# Reshaping a minibinder against a TY-Chap domain

The target was the TY-Chap N-terminal domain-containing protein from Actinomycetes bacterium.

Target sequence: MESTIFEYLASRKGKQFTIESLSNVYTGIYFQGYSEPGGYITVEAASNISVKPPLDADNRKGLIKIGWEPPSDGLPNFIKFLDLKESENAEIAKLFVETLQDGYKLEIGTFKVEV

Starting minibinder: SIKARRIVLRIILQKGYIQRLVREIRENPGVSEEFRQSTKDLKTNLIAVIKKHIKKYPEAKAELEAILAEVKAL

Modelled complex:
């Protein structure tokens, strides 16, 4: 799973990317990112605007504990601003897997990644 | 400013998500009315967000107006 995400990130074109997580538990879980020169990357994780059934307080607490900023300014998703260098794809892939497991609380056998 | 740039990036990301939903509707005409309405609601919300931030961040107005036009065209 982490390697599948890494391979997608390594092969993508352009500055913006989207990764959808398919699960038997939730619909509407996704990640997005936008890369800027100098290794600055903005990433976001889906929130209750798209996720069904809705995320609960334990999910939100887990996302915040990982370091996601909660939704604000009328924009619905959790956000992180990253300053990454040459290993950016590996660190982003690791973050997304950690977010699935420790934020959304998905067991390994209950989700798939579709890029 | 950094705050203005961060808002622009978050708006760009939401536009990209809506673009993906619009593409799904085009490629799969049988999607539910709920899915279509949900996509419209996301577009309406993003339009409102962009208009609000044009007022809040005059230094980003030109870029935000360009993004607004793109979102309205989706």
């Amino acid at each position: 799973m982490e390697s599948t995400i890494f391979e997608y990130l390594a092969s993508r074109k352009g500055k913006q990317f989207t990764i959808e997580s398919l699960s038997n538990v939730y619909t509407g879980i996704y990640f997005q990112g936008y890369s800027e020169p100098g290794g600055y990357i903005t990433v976001e994780a889906a929130s209750n605007i798209s996720v069904k059934p809705p995320l609960d307080a334990d999910n939100r607490k887990g996302l915040i504990k990982i370091g996601w900023e909660p939704p604000s300014d009328g924009l619905p998703n959790f956000i992180k601003f990253l300053d990454l260098k040459e290993s950016e794809n590996a660190e982003i892939a690791k973050l997304f897997v950690e977010t699935l497991q420790d934020g959304y609380k998905l067991e390994i056998g209950t989700f798939k990644v579709e890029v | 400013s950094i705050k203005a740039r961060r808002i622009v990036l978050r708006i760009i990301l939401q536009k990209g998500y809506i673009q993906r939903l619009v593409r799904e509707i085009r490629e799969n005409p049988g999607v539910s009315e709920e899915f279509r309405q949900s996509t419209k609601d996301l577009k309406t919300n993003l339009i409102a967000v962009i208009k609000k931030h044009i007022k809040k961040y005059p230094e980003a107005k030109a870029e935000l107006e360009a993004i607004l036009a793109e979102v309205k065209a989706l």

All structures and binding effects described here were predicted by computer, not measured in a laboratory.

## The target-facing side of helix 1

Let's talk about I7D, R10M, L13T and Y17L, the swaps of round 1. They badly hurt predicted binding, leaving no reliable pose, so the starting design remained the reference. There, binder R10 had formed a salt bridge with target D73 and hydrogen bonds with S72, while binder L13 lay across the target's strands. Methionine could not supply those polar bonds, though no single swap could be blamed.

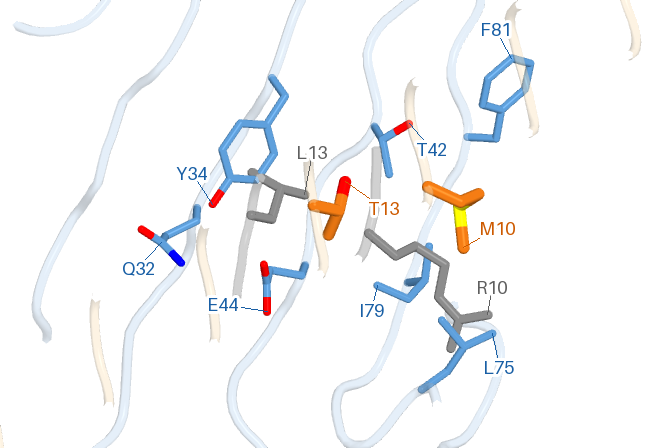
L13T and R10M near target Q32, Y34, E44 and L75, with old side chains gray, new ones orange and target residues blue. Here and below, any dashes link polar atoms that lie close in one sampled model; the text follows the consensus of the predictions, so the two can differ.

In round 2, R5Y, R10N, I12N and Y17L rendered the binder far less potent in the prediction, with no dependable placement. The set removed the arginines paired with target E36 and D73 and made a hydrophobic contact with target Y34 polar. Any of these losses could have mattered.

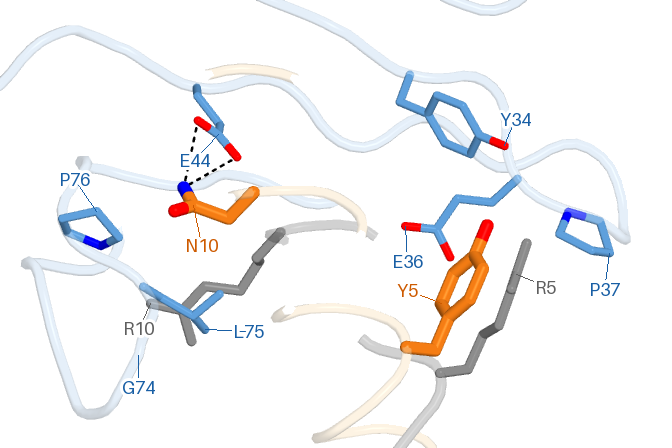
R10N and R5Y near target Y34, E36, E44 and L75.

If R6Y and R10Y were made, as in round 3, binding was expected to be much poorer. No trustworthy pose emerged. Binder R6 and R10 had both rested against target F81, a plausible partner for tyrosine, but a neutral ring could not replace the salt bridge to target D73.

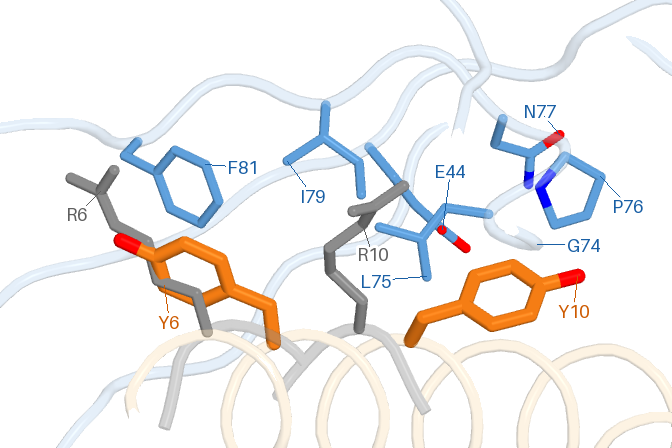
R10Y and R6Y near target L75, I79 and F81.

The binder bearing I11R, I12K, Y17K and E34A in round 4 was predicted to engage the target far less tightly than the reference did. Its placement was uncertain. Three side chains that had touched target L75, Y34 and Y30 became positively charged, probably a poor match for those largely nonpolar surfaces.

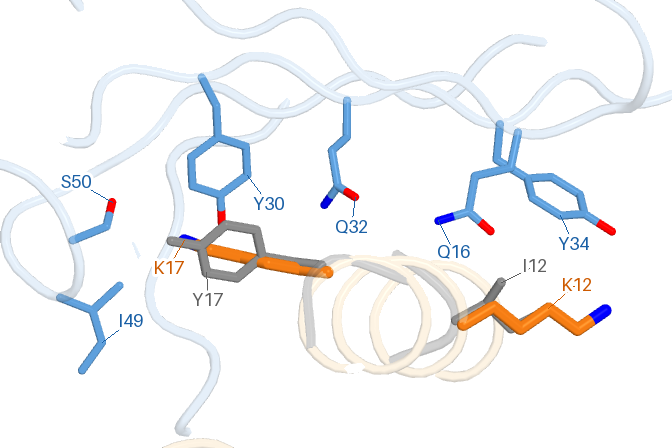
Y17K and I12K laid onto the earlier pose, near target Y30, Q32 and Y34.

## Packing against the strands and nearby loops

In round 5, the computed effect of A4I and Q14F on binding was positive, and both were carried forward. Binder Q14 had touched target P76; F14 kept that contact and added target I49, suggesting that a large hydrophobic ring could span the two loops. Position 4 made no lasting target contact either way, although the swaps were not tested separately.

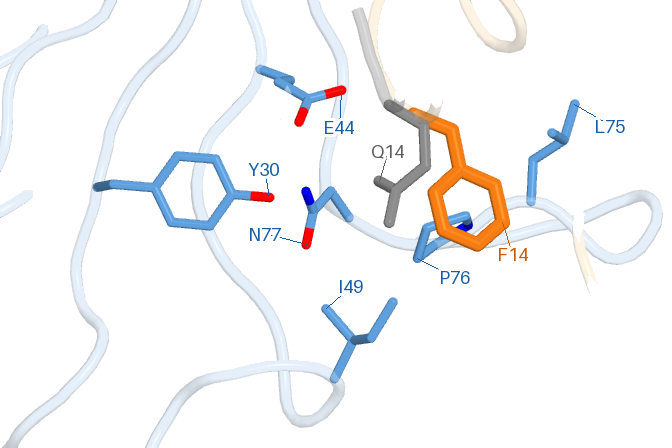
Q14F near target Y30, I49 and P76.

Let's talk about round 6: G16L, Y17W, E24K and S38A. They helped predicted binding, and all four entered the reference. Binder L16 packed against target Q16 and Q32, which glycine had only grazed. W17 kept target Y30, traded I49 and S50 for T18 and E20, and hydrogen-bonded through its backbone to Q32. K24 turned a like charge near target E20 into a salt bridge, while A38 stayed off the interface. Both packing and charge may have contributed.

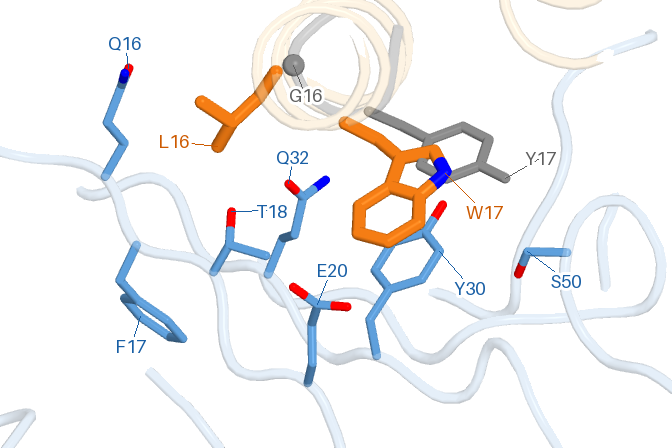
Y17W and G16L near target Q16, T18, E20, Y30 and Q32.

In round 7, L9I alone rendered the binder more potent in the model, giving a new reference. Isoleucine retained leucine's contacts with target Y34 and E36 and also reached T42. Branching closer to the backbone apparently suited this patch, even though binder L13 lost its packing against target Q32, and L16 against target Q16.

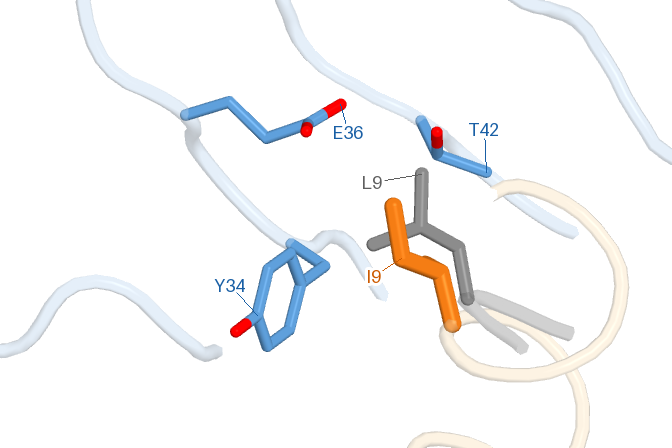
L9I near target Y34, E36 and T42.

If L13V was made, as in round 8, predicted binding was much poorer, so the reference stood. Binder L13 had covered target G33, Y34 and E44. Valine kept the backbone hydrogen bond to target Q32 but packed only against E44. It was probably too short to fill the space over G33, which had no side chain to offer.

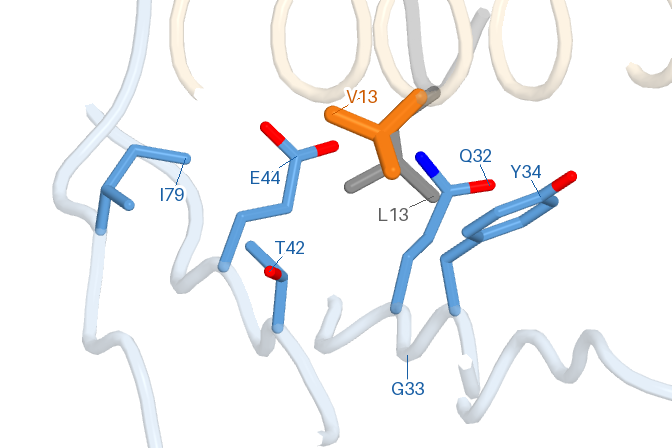
L13V near target Q32, G33, Y34 and E44.

The binder bearing I11L and L16P in round 9 engaged the target far less tightly than the reference in the model. Position 11 still touched target L75, whereas position 16 moved from target Q32 to Q16, and binder F14 lost target I49. Proline, which lacks the backbone NH that stabilizes a helix, was the likelier culprit, but was not isolated.

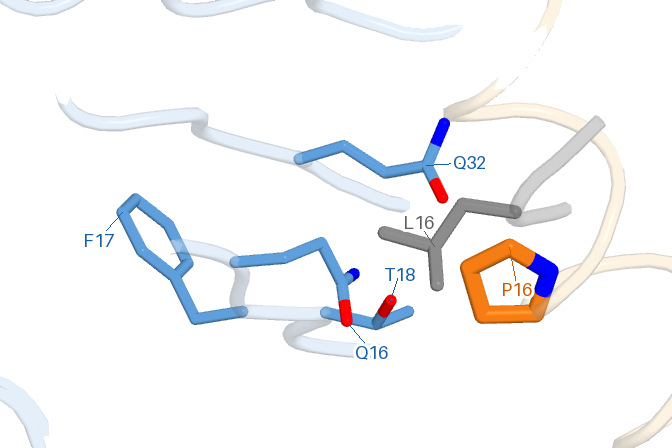
L16P near target Q16, T18 and Q32.

In round 10, the predicted effect of R6H and L16F was roughly neutral, and neither was kept. Binder H6 still leaned on target F81, and F16 exchanged target Q32 for Q16. Both positions seemed to allow some variety, which also suggested that the same exchange of partners had not been proline's main problem.

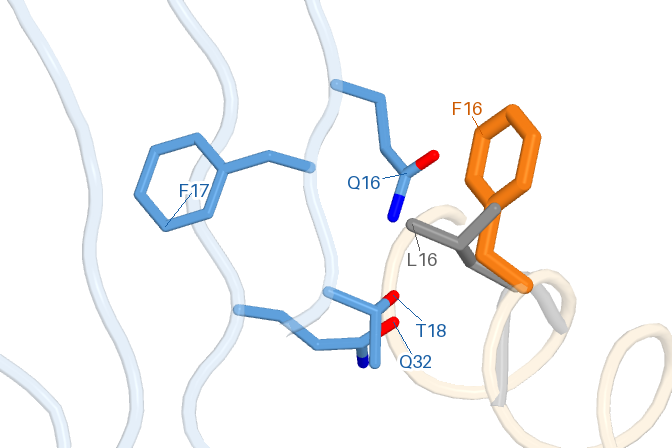
L16F near target Q16, F17 and Q32.

Let's talk about L13E, round 11. It severely hurt predicted binding, and no credible pose remained. In leucine's place, glutamate would have put a negative charge against target G33 and Y34, beside the acidic E44. Together with valine's result, this argued for both hydrophobicity and reach at binder position 13.

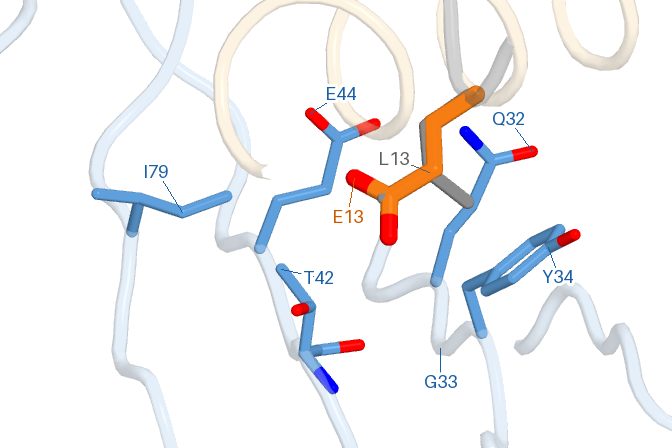
L13E laid onto the earlier pose, near target G33, Y34 and E44.

## Around the target's S72 to P76 loop

In round 12, I7L and F14L rendered the binder less potent in the prediction. Binder L7 settled against target D73, which isoleucine had only brushed, but L14 held just target P76 and lost I49. This fitted the idea that phenylalanine's size let it join the two loops, although position 7 could have contributed.

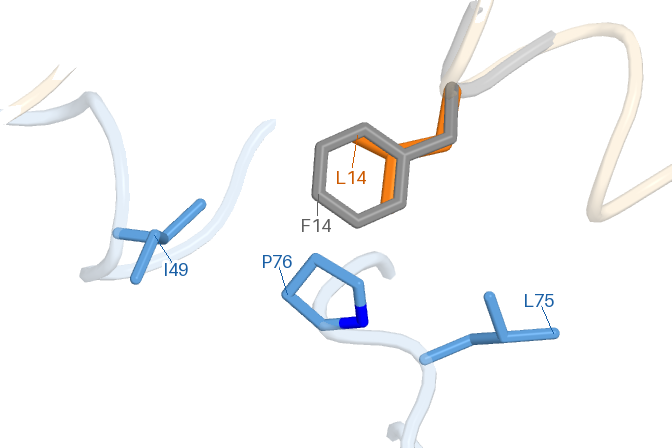
F14L near target I49, L75 and P76.

If I7Y, R10H, R20E and K24R were made, as in round 13, binding was expected to be far poorer. Binder H10 gave up arginine's bonds to target S72 and D73 and hydrogen-bonded to E44 instead. Glutamate at binder position 20 lost all of arginine's contacts, with target T18, E20 and V115. A new hydrogen bond from Y7 to target D73, and R24's preserved salt bridge to target E20, evidently did not compensate.

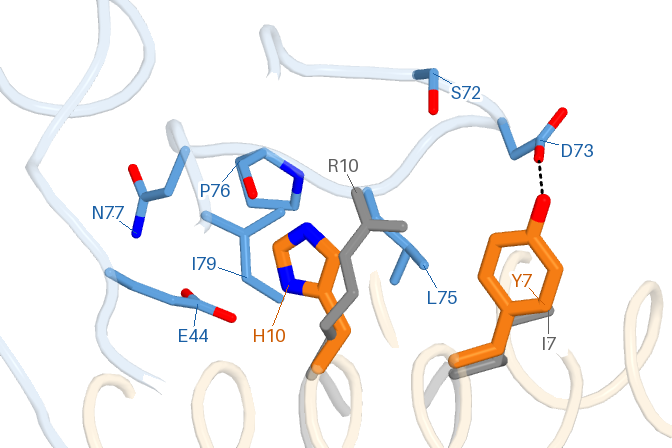
R10H and I7Y near target E44, S72, D73 and L75.

## The target's T18, E20 and Y30 patch

The binder bearing F14Q, L16G, W17Y and K24E in round 14 was modelled to engage the target much less tightly than the reference. These swaps restored four starting residues. Position 14 lost target I49, position 16 lost Q32, position 17 retained only Y30, and position 24 lost its salt bridge with E20. The result supported the earlier gains as a group.

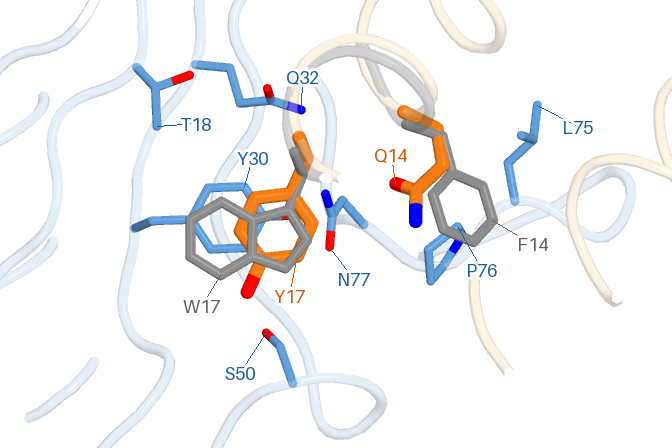
W17Y and F14Q near target T18, Y30, Q32 and P76.

In round 15, the computed effect of R20L and K24Y on binding was negative. Binder L20 still touched target T18, but both salt bridges to target E20 disappeared, along with the hydrogen bond to the backbone of target V115. This end of the helix appeared to benefit more from positive charge than from hydrophobic bulk.

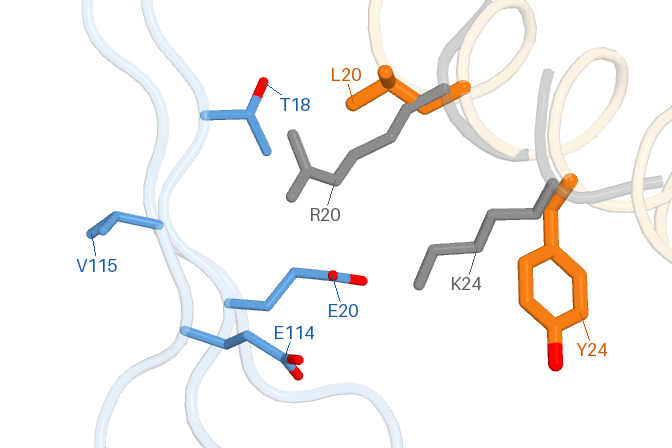
R20L and K24Y near target T18, E20 and V115.

Let's talk about L16F with W17R, round 16. The pair hurt predicted binding. Binder F16 left target Q32 for Q16 and Y34. R17 kept target Y30 and formed a salt bridge with E20, but lost tryptophan's packing against T18 and E20 and the backbone bond to Q32. Since L16F had appeared in a neutral pair, suspicion fell on W17R.

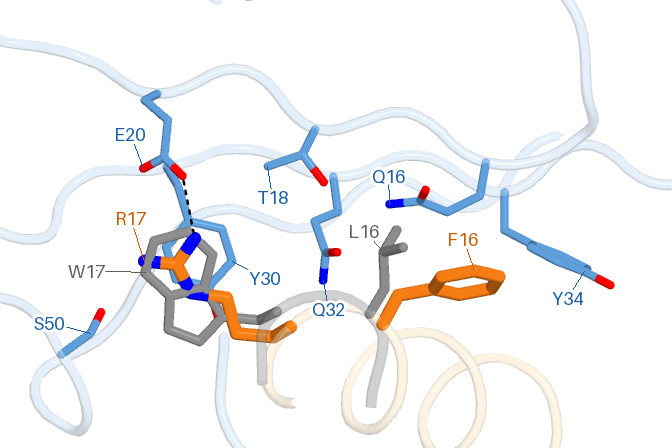
W17R and L16F near target Q16, E20, Y30 and Y34.

In round 17, W17R by itself rendered the binder less potent in the model. Arginine again paired with target E20 and touched Y30 without reaching T18, and binder F14 lost target I49. An extra salt bridge was apparently worth less here than tryptophan's broad, flat ring.

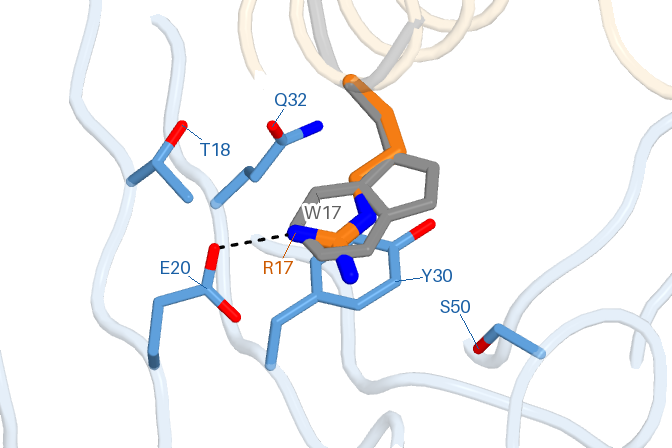
W17R near target T18, E20, Y30 and Q32.

If W17V was made, as in round 18, predicted binding was much poorer. Valine kept only target Y30, and binder R20 lost its hydrogen bond to target V115. The penalty exceeded arginine's, plausibly because a long side chain could still reach target E20 while a short one could not. Hydrophobicity alone seemed insufficient.

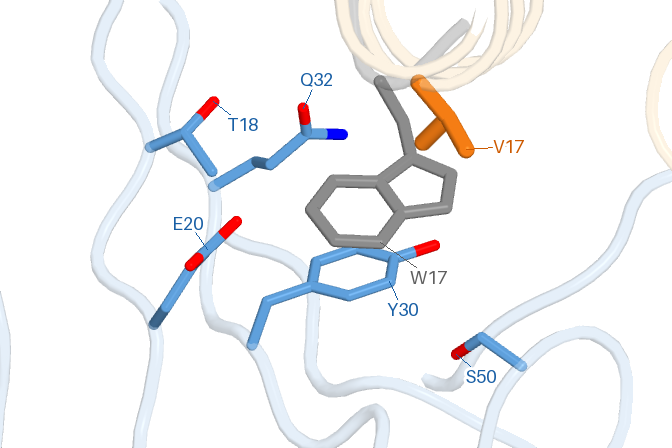
W17V near target T18, E20 and Y30.

## Between target Y34 and L75

The binder bearing R6Y, I9L, I11L and F14L in round 19 was predicted to engage the target far less tightly than the reference, and it sat differently. Y6 left target F81, L9 exchanged target Y34 and E36 for F81, L11 lost steady contact, and L14 moved from target I49 and P76 to L75. Binder R10, though unchanged, lost its bonds to target S72 and D73. Mostly mild-looking swaps had together rearranged the interface.

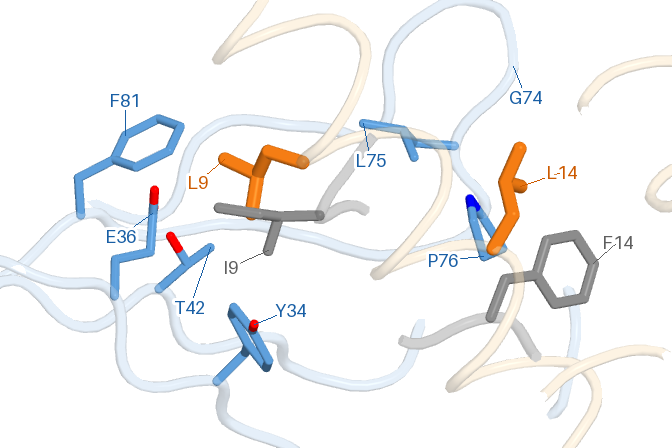
I9L and F14L near target Y34, T42, L75 and F81.

## The interface as a whole

The best design was the reference from round 7, carrying A4I, L9I, Q14F, G16L, Y17W, E24K and S38A. Its predicted binding was far better than the starting design's, and its interface was modelled with confidence.

Final sequence: SIKIRRIVIRIILFKLWIQRLVRKIRENPGVSEEFRQATKDLKTNLIAVIKKHIKKYPEAKAELEAILAEVKAL

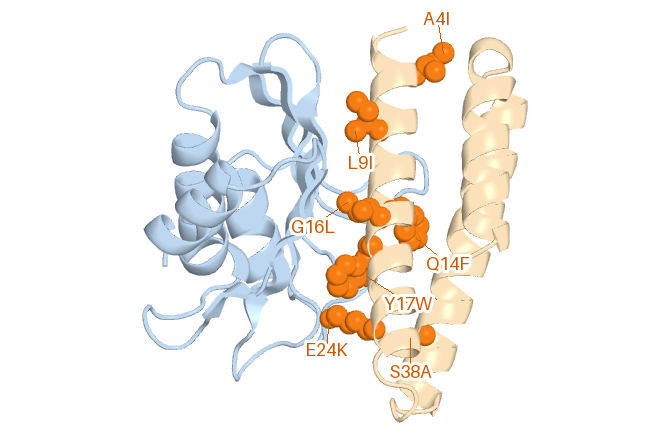
The final complex, with the target pale blue, the binder pale orange and side chains that differ from the start as orange spheres.

The predictions favored an interface carried by helix 1, with hydrophobic side chains of particular shapes. Isoleucine suited position 9, against target Y34, E36 and T42, and leucine suited 13, over target G33, Y34 and E44. Tryptophan suited 17, across target T18, E20 and Y30. Single swaps supported these three choices.

Evidence from combined swaps favored phenylalanine at 14, between target I49 and P76, arginine at 10 for target S72 and D73, and positive charges at 20 and 24 for target E20. Positions 6 and 16 appeared more tolerant.

The predictions disfavored valine at 13 or 17, glutamate at 13 and arginine at 17. They also disfavored combinations that replaced binder R10, removed the positive charges facing target E20, placed charges at 11 and 12, or put proline into the helix at 16.